The target is bS16, a protein of the small ribosomal subunit, here from candidate-phyla bacteria. Its site includes strands and loops rich in basic residues, a short helical stretch and the C-terminal tail.

Target sequence: MLMIRLKGIGKKHQRSFRLVIQEKRSKLLGKFIEDLGWYNPHTNKSEISKDRVAHWIKVGAQPSMTVAQVLKKAKIPVPAGIKTSKTYAPKKVVEVSAK

Starting sequence of the 80-residue minibinder: DEFEEELILKYRDEDGDRLEIYHVPGTDFGFVDFEVEGEVYIEPVLLNDDGKVLFSEGDLENENAERLIEKFLREFEENQ

Computed backbone of the complex, before any changes:
Amino acid sequence: MLMIRLKGIGKKHQRSFRLVIQEKRSKLLGKFIEDLGWYNPHTNKSEISKDRVAHWIKVGAQPSMTVAQVLKKAKIPVPAGIKTSKTYAPKKVVEVSAK
Amino acid sequence: DEFEEELILKYRDEDGDRLEIYHVPGTDFGFVDFEVEGEVYIEPVLLNDDGKVLFSEGDLENENAERLIEKFLREFEENQ
């Protein structure tokens, strides 16, 4: 199954996201088919190839939850039925080292 | 230019694998910064109003991130 997902890039305190089209759980981890643009959550600025995103959605690619939020902010149509995945608590800052 | 990225979780397991989760203040976005077998990965997460970390299937490219999160939660609950 093809996914549109965010990939983190940059150094700490300078990070942003790249939108990529990739096979879900591919054996070739870290490989993607096409770079669709970027989104900086710090500034809420983006540069997204809308025609390429629309193409991949048309052929059945599924946006992840995080991509769906980015596309909504950029006013790009989002398919229905995007699944909510697992949630994790902690509700506070936590540091743990296993022994 | 530097931006504020707030650490909300830091974990290192017995094998030396590392997991850190950062929040982008003022947004629902965060970063999962993890290292497995010497390779560093940075992937997205969302935070809900309860401060829980959310992600959909497909947000995490590497299954090791999910395994590290679950390992942390198990150890955290056992050490409370």

Computation, not measurement, supplies every structure here and every verdict on whether binding rises, falls or holds. Each candidate is built on the baseline, the best design so far, and compared with it.

What happens with V53L+E57R+D59E? Binder Val53 grazes target Tyr88, while Glu57 hydrogen-bonds to target Ser85 and Asp59 to target Arg5, Ser64 and Thr66. The candidate scores level with the baseline and is set aside. Arg57 rests on target Tyr88, and Glu59 keeps the Arg5 bond and adds one to the target's Met65 backbone, so gains may offset losses.

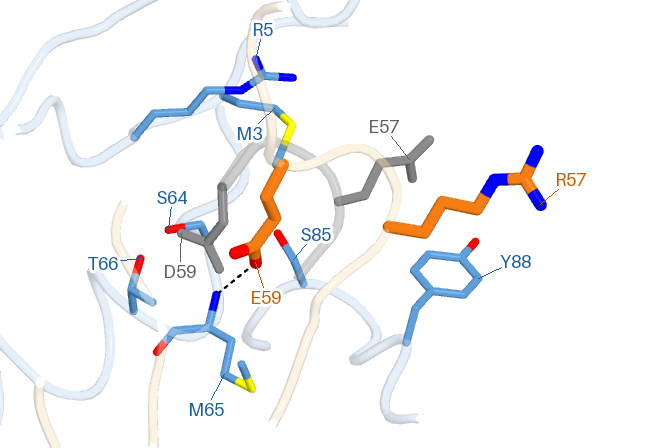
D59E and E57R near target Arg5, Ser64, Met65 and Tyr88, with old side chains gray, new ones orange and target residues blue. Each close-up shows one of several predicted models, with close polar atoms joined by dashes; the text follows the consensus of the predictions, so the two can differ.

How does F3D+P44M fare? Binder Phe3 lies against target His42 and Thr43 and makes backbone bonds to His13; Pro44 sits on target Leu6, Phe17 and Thr66. The pair is predicted to weaken binding greatly. Met44 keeps those neighbors, but Asp3 only brushes target His42, and binder Glu5 loses backbone bonds to the target. A loosened N-terminal loop is plausible, though either change could be responsible.

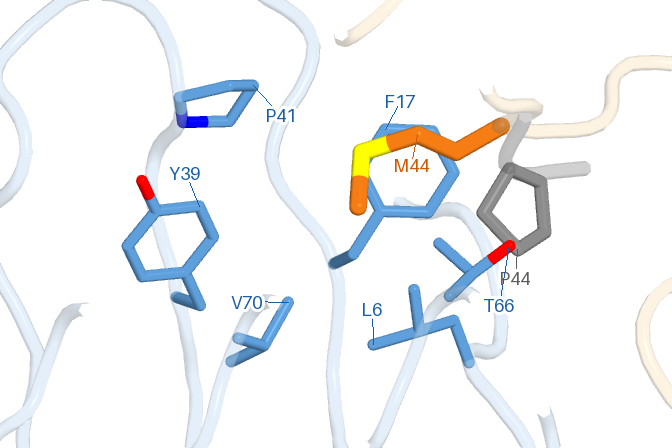
P44M among target Leu6, Phe17, Pro41 and Thr66.

What about Y11F+I42G? Binder Tyr11 has no lasting contact, whereas Ile42, in the fourth strand, pairs its backbone with target Gly8 and touches Arg15. The result is computed to be unfavorable. Phe11 reaches the target's tail, but Gly42 loses the backbone bond, perhaps because flexible glycine supports a strand poorly.

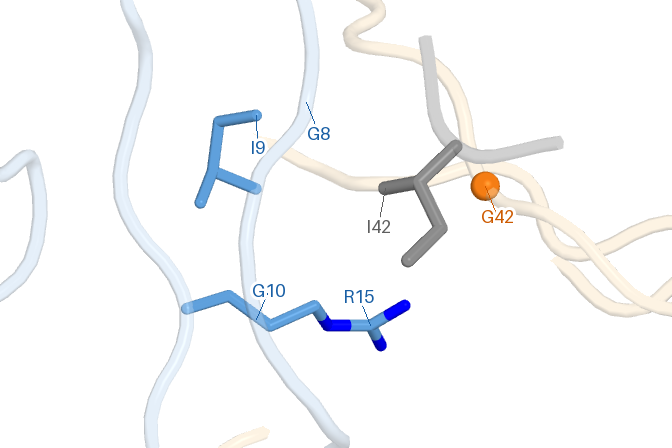
I42G beside target Gly8 and Arg15.

Does I69F+F72Y make a difference? In the binder's helix, Ile69 leans on target Tyr88 and Phe72 has no regular partner. Predicted binding is about the same, and the baseline stays. Phe69 loses its contact and Tyr72 only skims target Val94, suggesting that little depends on either position here.

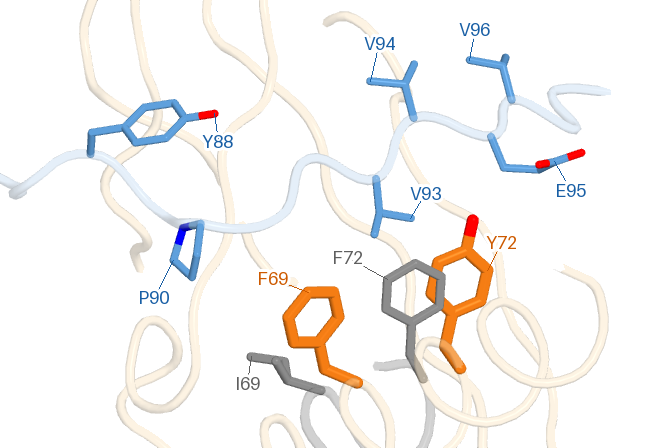
F72Y and I69F near target Tyr88 and Val94.

Where does L9A+I42E lead? Binder Leu9 just reaches target Val94, and Ile42 lies along target Gly8 and Arg15. This candidate scores below the baseline. Glu42 gains a salt bridge to target Arg15 yet, like glycine, loses the backbone bond. Beta-branched isoleucine may hold the strand in shape better, although Ala9 could contribute to the drop.

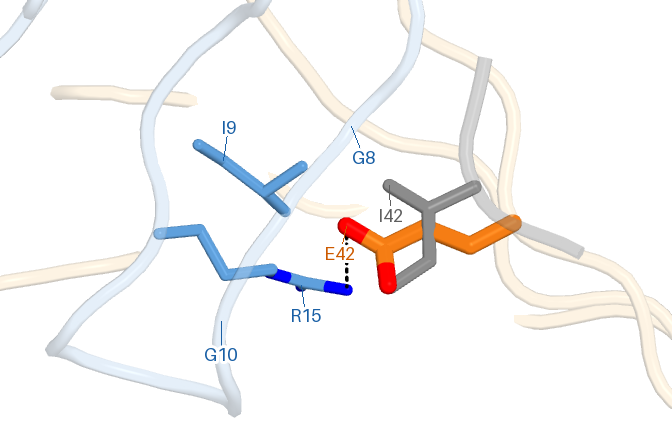
I42E next to target Gly8 and Arg15.

What follows from E5Q+P44F+D59L? Binder Glu5 hydrogen-bonds to target His13, Arg15 and His42, Pro44 meets target Leu6 and Phe17, and Asp59 bonds to target Arg5, Ser64 and Thr66. The combination is computed to be strongly unfavorable, with no reliable bound structure. Removing two acids near basic residues could be costly, as could crowding position 44.

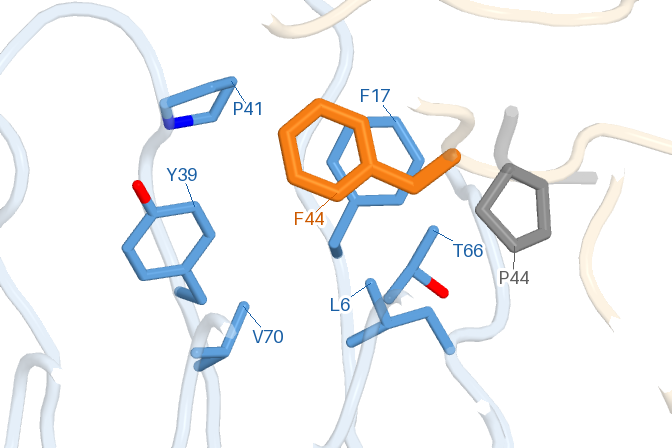
The site of P44F, with target Leu6, Phe17 and Thr66.

And F29A+E43L+V45E? Binder Phe29 nestles among target Tyr39, Pro41, Gln69 and Val70; Glu43 grazes target Arg5 and Phe17, and Val45 makes no steady contact. The candidate scores far below the baseline and cannot be placed with confidence. Losing the ring from a largely nonpolar patch is one likely cause, but the other changes may disturb their strand.

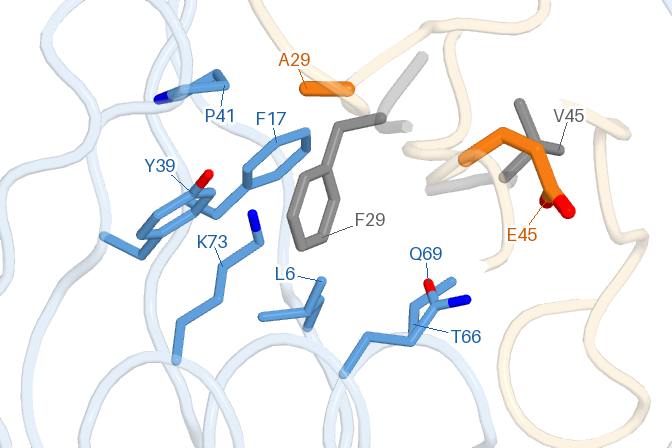
The sites of F29A and V45E, with target Phe17, Tyr39, Pro41 and Gln69.

What does F3Y do alone? Binder Phe3 rests on target His42 and Thr43, its backbone bonded to His13. The change is computed to be neutral and is not adopted. Tyr3 preserves these contacts and also leans on target His13, so either aromatic ring appears to serve.

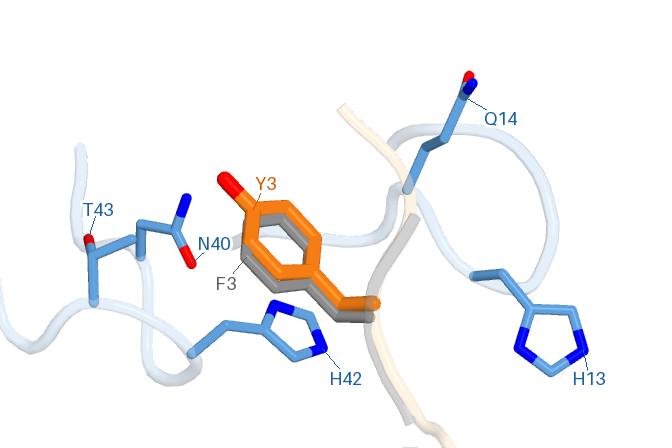
F3Y by target His13, His42 and Thr43.

How about Y22F+F31H? Binder Tyr22 hydrogen-bonds to target Lys12, and Phe31 covers target Arg15, Ser16, Phe17 and Pro41. Together the changes are predicted to weaken binding. Phe22, lacking the hydroxyl, lets go of target Lys12, and the smaller, more polar His31 keeps only target Arg15 and Phe17. Both losses may matter.

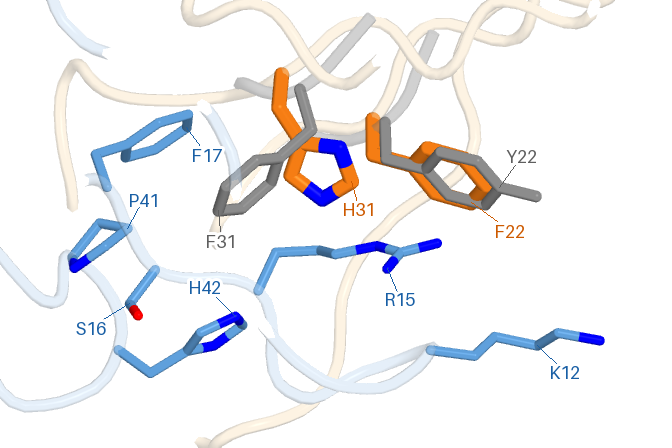
F31H and Y22F near target Lys12, Arg15, Phe17 and Pro41.

What comes of E5F+K10F+E57H? Binder Glu5 bonds to target His13, Arg15 and His42, Lys10 brushes target Val96, and Glu57 makes a backbone bond to target Ser85. The score falls far below the baseline, and no dependable pose emerges. Phenylalanine cannot supply the side-chain bonds of Glu5, which may be part of the explanation.

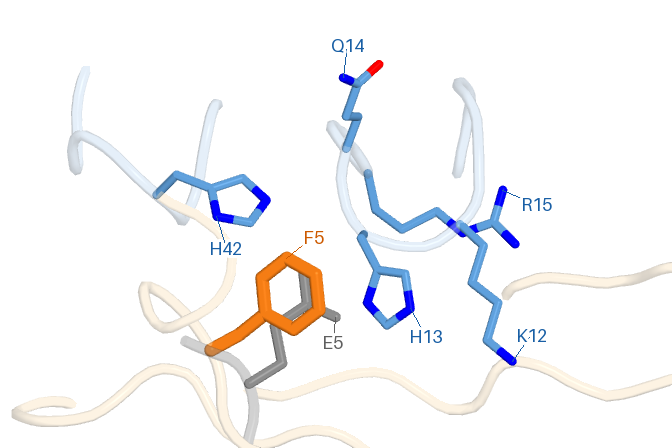
The site of E5F, with target His13, Arg15 and His42.

What is the effect of E5R+F29N? Binder Glu5 faces target His13, Arg15 and His42, while Phe29 sits by target Tyr39, Pro41 and Val70. The pair is predicted to weaken binding sharply, leaving the pose unresolved. Every replacement at either position has fared this way, though never alone, consistent with a need for an acid at 5 and a hydrophobic ring at 29.

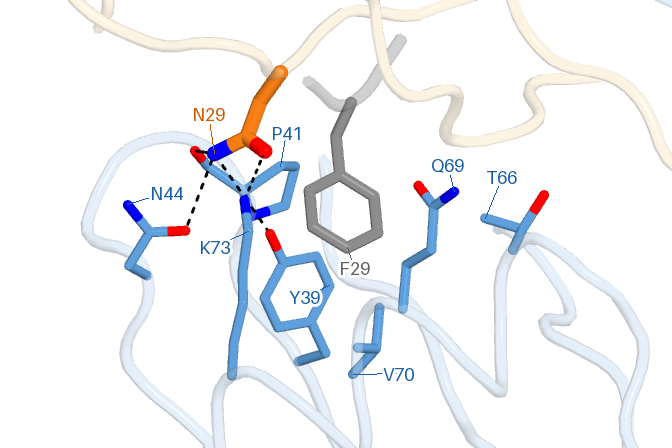
The site of F29N, with target Tyr39, Pro41, Gln69 and Val70.

How does Y11F+F34L turn out? Neither binder Tyr11 nor Phe34 touches the target consistently. The pair is computed to be favorable and becomes the baseline. Phe11 lies against target Val96 and Ala98, and binder Phe76 picks up target Tyr88 and Ala89. Closer contact with the tail may help, though Leu34, still without a partner, could act through the binder's fold.

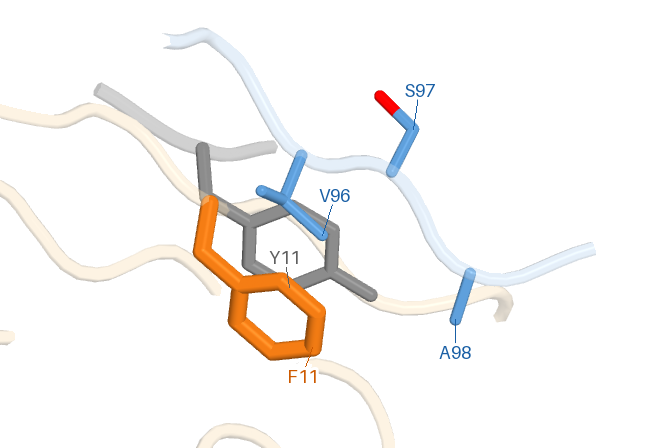
Y11F beside target Val96, Ser97 and Ala98.

What happens with E39Q+L46F? Binder Glu39 skims target Leu29, and Leu46 fits against target Met65, Thr66 and Gln69. The candidate scores far below the baseline. Gln39 has no stable contact and Phe46 retains only target Gln69, so a rigid ring may fit this helical surface less well than leucine.

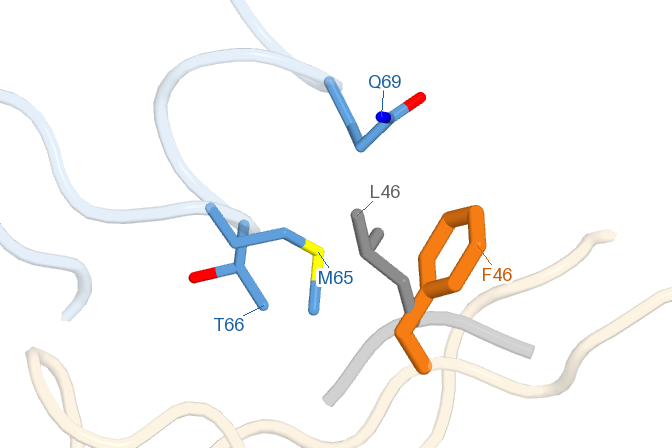
L46F near target Met65, Thr66 and Gln69.

What about G58D+F76W+N79Q? Binder Gly58 is in faint contact with target Met3, Arg5 and Ser64, Phe76 lies on target Tyr88, Ala89 and Pro90, and Asn79 grazes target Val96. Predicted binding hardly moves, so the baseline stands. Asp58 forms a salt bridge with target Lys24, but Trp76 keeps only target Pro90, possibly an even trade.

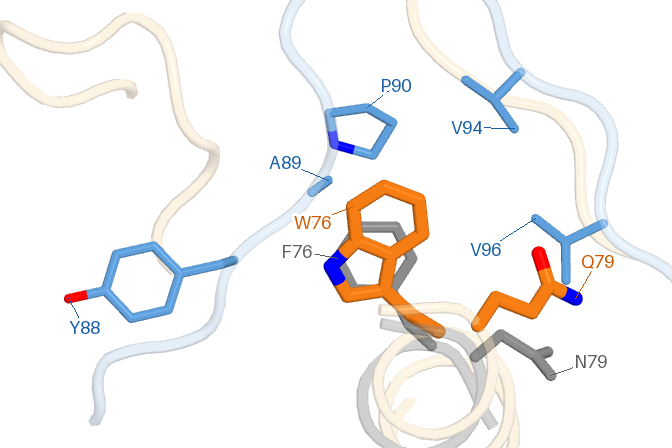
F76W and N79Q near target Tyr88, Pro90 and Val96.

Where does F11Y+S56L+E61P lead? Binder Phe11 touches target Val96 and Ala98, Ser56 meets target Met65, and Glu61 forms salt bridges with target Arg5 and Lys7. This candidate scores above the baseline and replaces it. The pose shifts: the restored Tyr11 leaves the tail, Leu56 pairs its backbone with target Tyr88, and Pro61 rests on target Arg5. The new pairing and a stiffer loop may outweigh the lost salt bridges, but no single change can be credited.

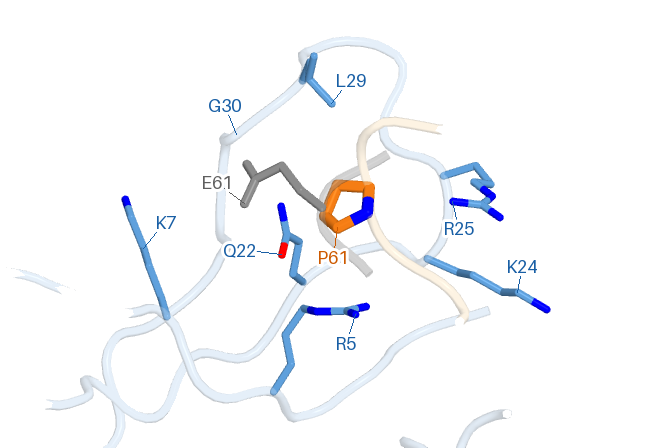
E61P near target Arg5, Lys7 and Arg25.

What does F76W do by itself? In the shifted pose, binder Phe76 touches target Val94. The change is predicted to strengthen binding and is carried forward. Trp76 spans target Lys92, Val93 and Val94 and hydrogen-bonds to the Val93 backbone. Its larger ring and NH donor seem to suit the tail as it now lies; the earlier candidate containing it had a different pose and two other changes.

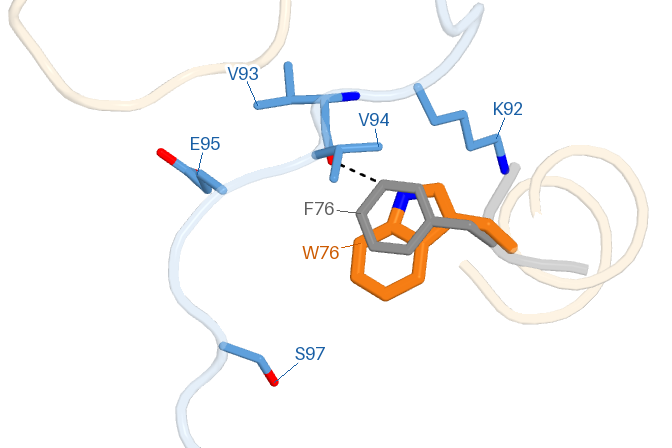
F76W against target Lys92, Val93 and Val94.

How does E57Y fare? Binder Glu57 now hydrogen-bonds to target Ser64, Thr66 and Ser85. The change is computed to be highly unfavorable. The pose moves, and Tyr57 ends up against target Lys91 and Lys92, probably because a bulky ring cannot replace a carboxylate among those hydroxyls.

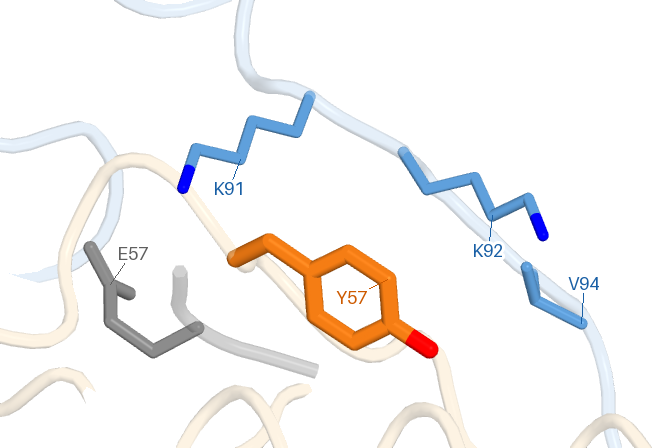
E57Y with target Lys91, Lys92 and Val94, the old binder overlaid on the new pose.

And E57K, at that same binder glutamate bonded to target Ser64, Thr66 and Ser85? It scores far below the baseline. The pose shifts and Lys57 only grazes target Thr84 and Thr87. Lysine's amine cannot accept hydrogen bonds, which likely matters here. Arginine was tolerated earlier, in a combination, but Glu57 had not yet formed this network.

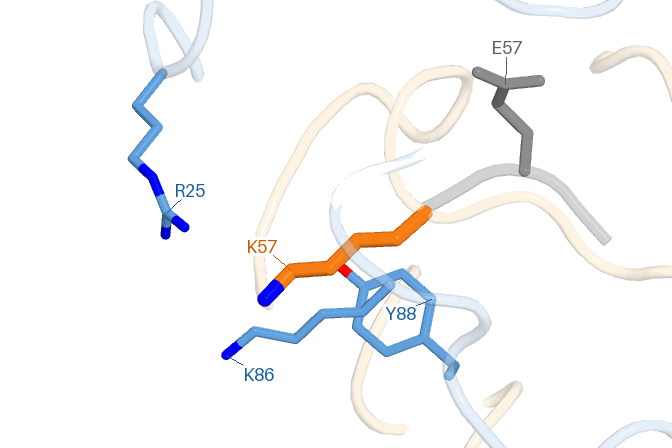
E57K with target Arg25, Lys86 and Tyr88, the old binder overlaid on the new pose.

What comes of E66I? Binder Glu66, in the helix, makes a salt bridge with target Arg25 and a hydrogen bond with target Tyr88. The change is predicted to weaken binding and is dropped. Ile66 merely brushes target Tyr88, and binder Leu60 loses its bond to target Arg25, suggesting that the acid helps hold both target residues in place.

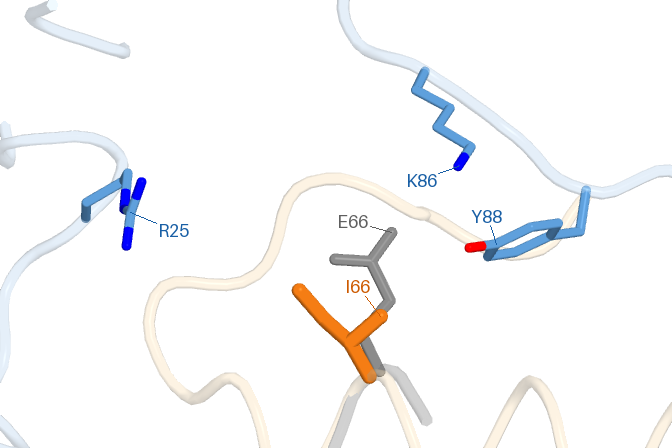
E66I near target Arg25, Lys86 and Tyr88.

The best design overall carries F34L+S56L+E61P+F76W. It scores far above the start, with a confidently predicted interface.

Final sequence: DEFEEELILKYRDEDGDRLEIYHVPGTDFGFVDLEVEGEVYIEPVLLNDDGKVLFLEGDLPNENAERLIEKFLREWEENQ

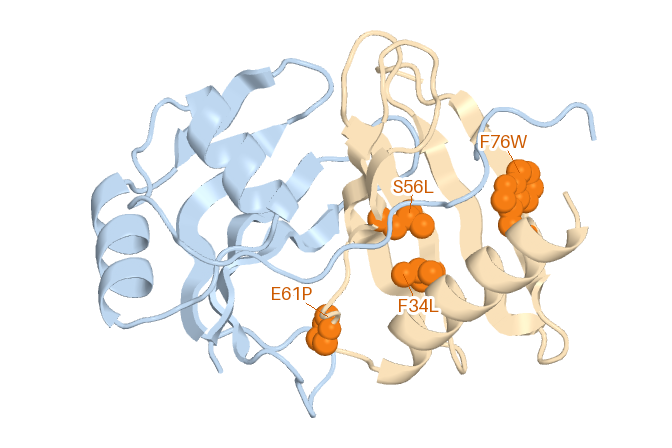
The final complex, target pale blue and binder pale orange, with side chains that differ from the start as orange spheres.

For this target, the predictions favor acids facing its basic and hydroxyl-bearing residues. The clearest cases are binder Glu57, at target Ser64, Thr66 and Ser85, and binder Glu66, at target Arg25 and Tyr88. They also favor tryptophan at binder position 76, against target Lys92 to Val94.

Less certainly, since the evidence comes mostly from combined changes, they favor a binder with an aromatic ring at 3, glutamate at 5, tyrosine at 22 and phenylalanines at 29 and 31, together covering the target from Lys12 to Phe17 and around Pro41. Binder Ile42 and Leu56 supply backbone pairing with target Gly8 and Tyr88, while Pro44 and Leu46 provide compact nonpolar packing around target Thr66. The predictions argue against removing the acids at 5, 57 and 66, shrinking the rings, enlarging positions 44 and 46, or giving up strand pairing for a salt bridge.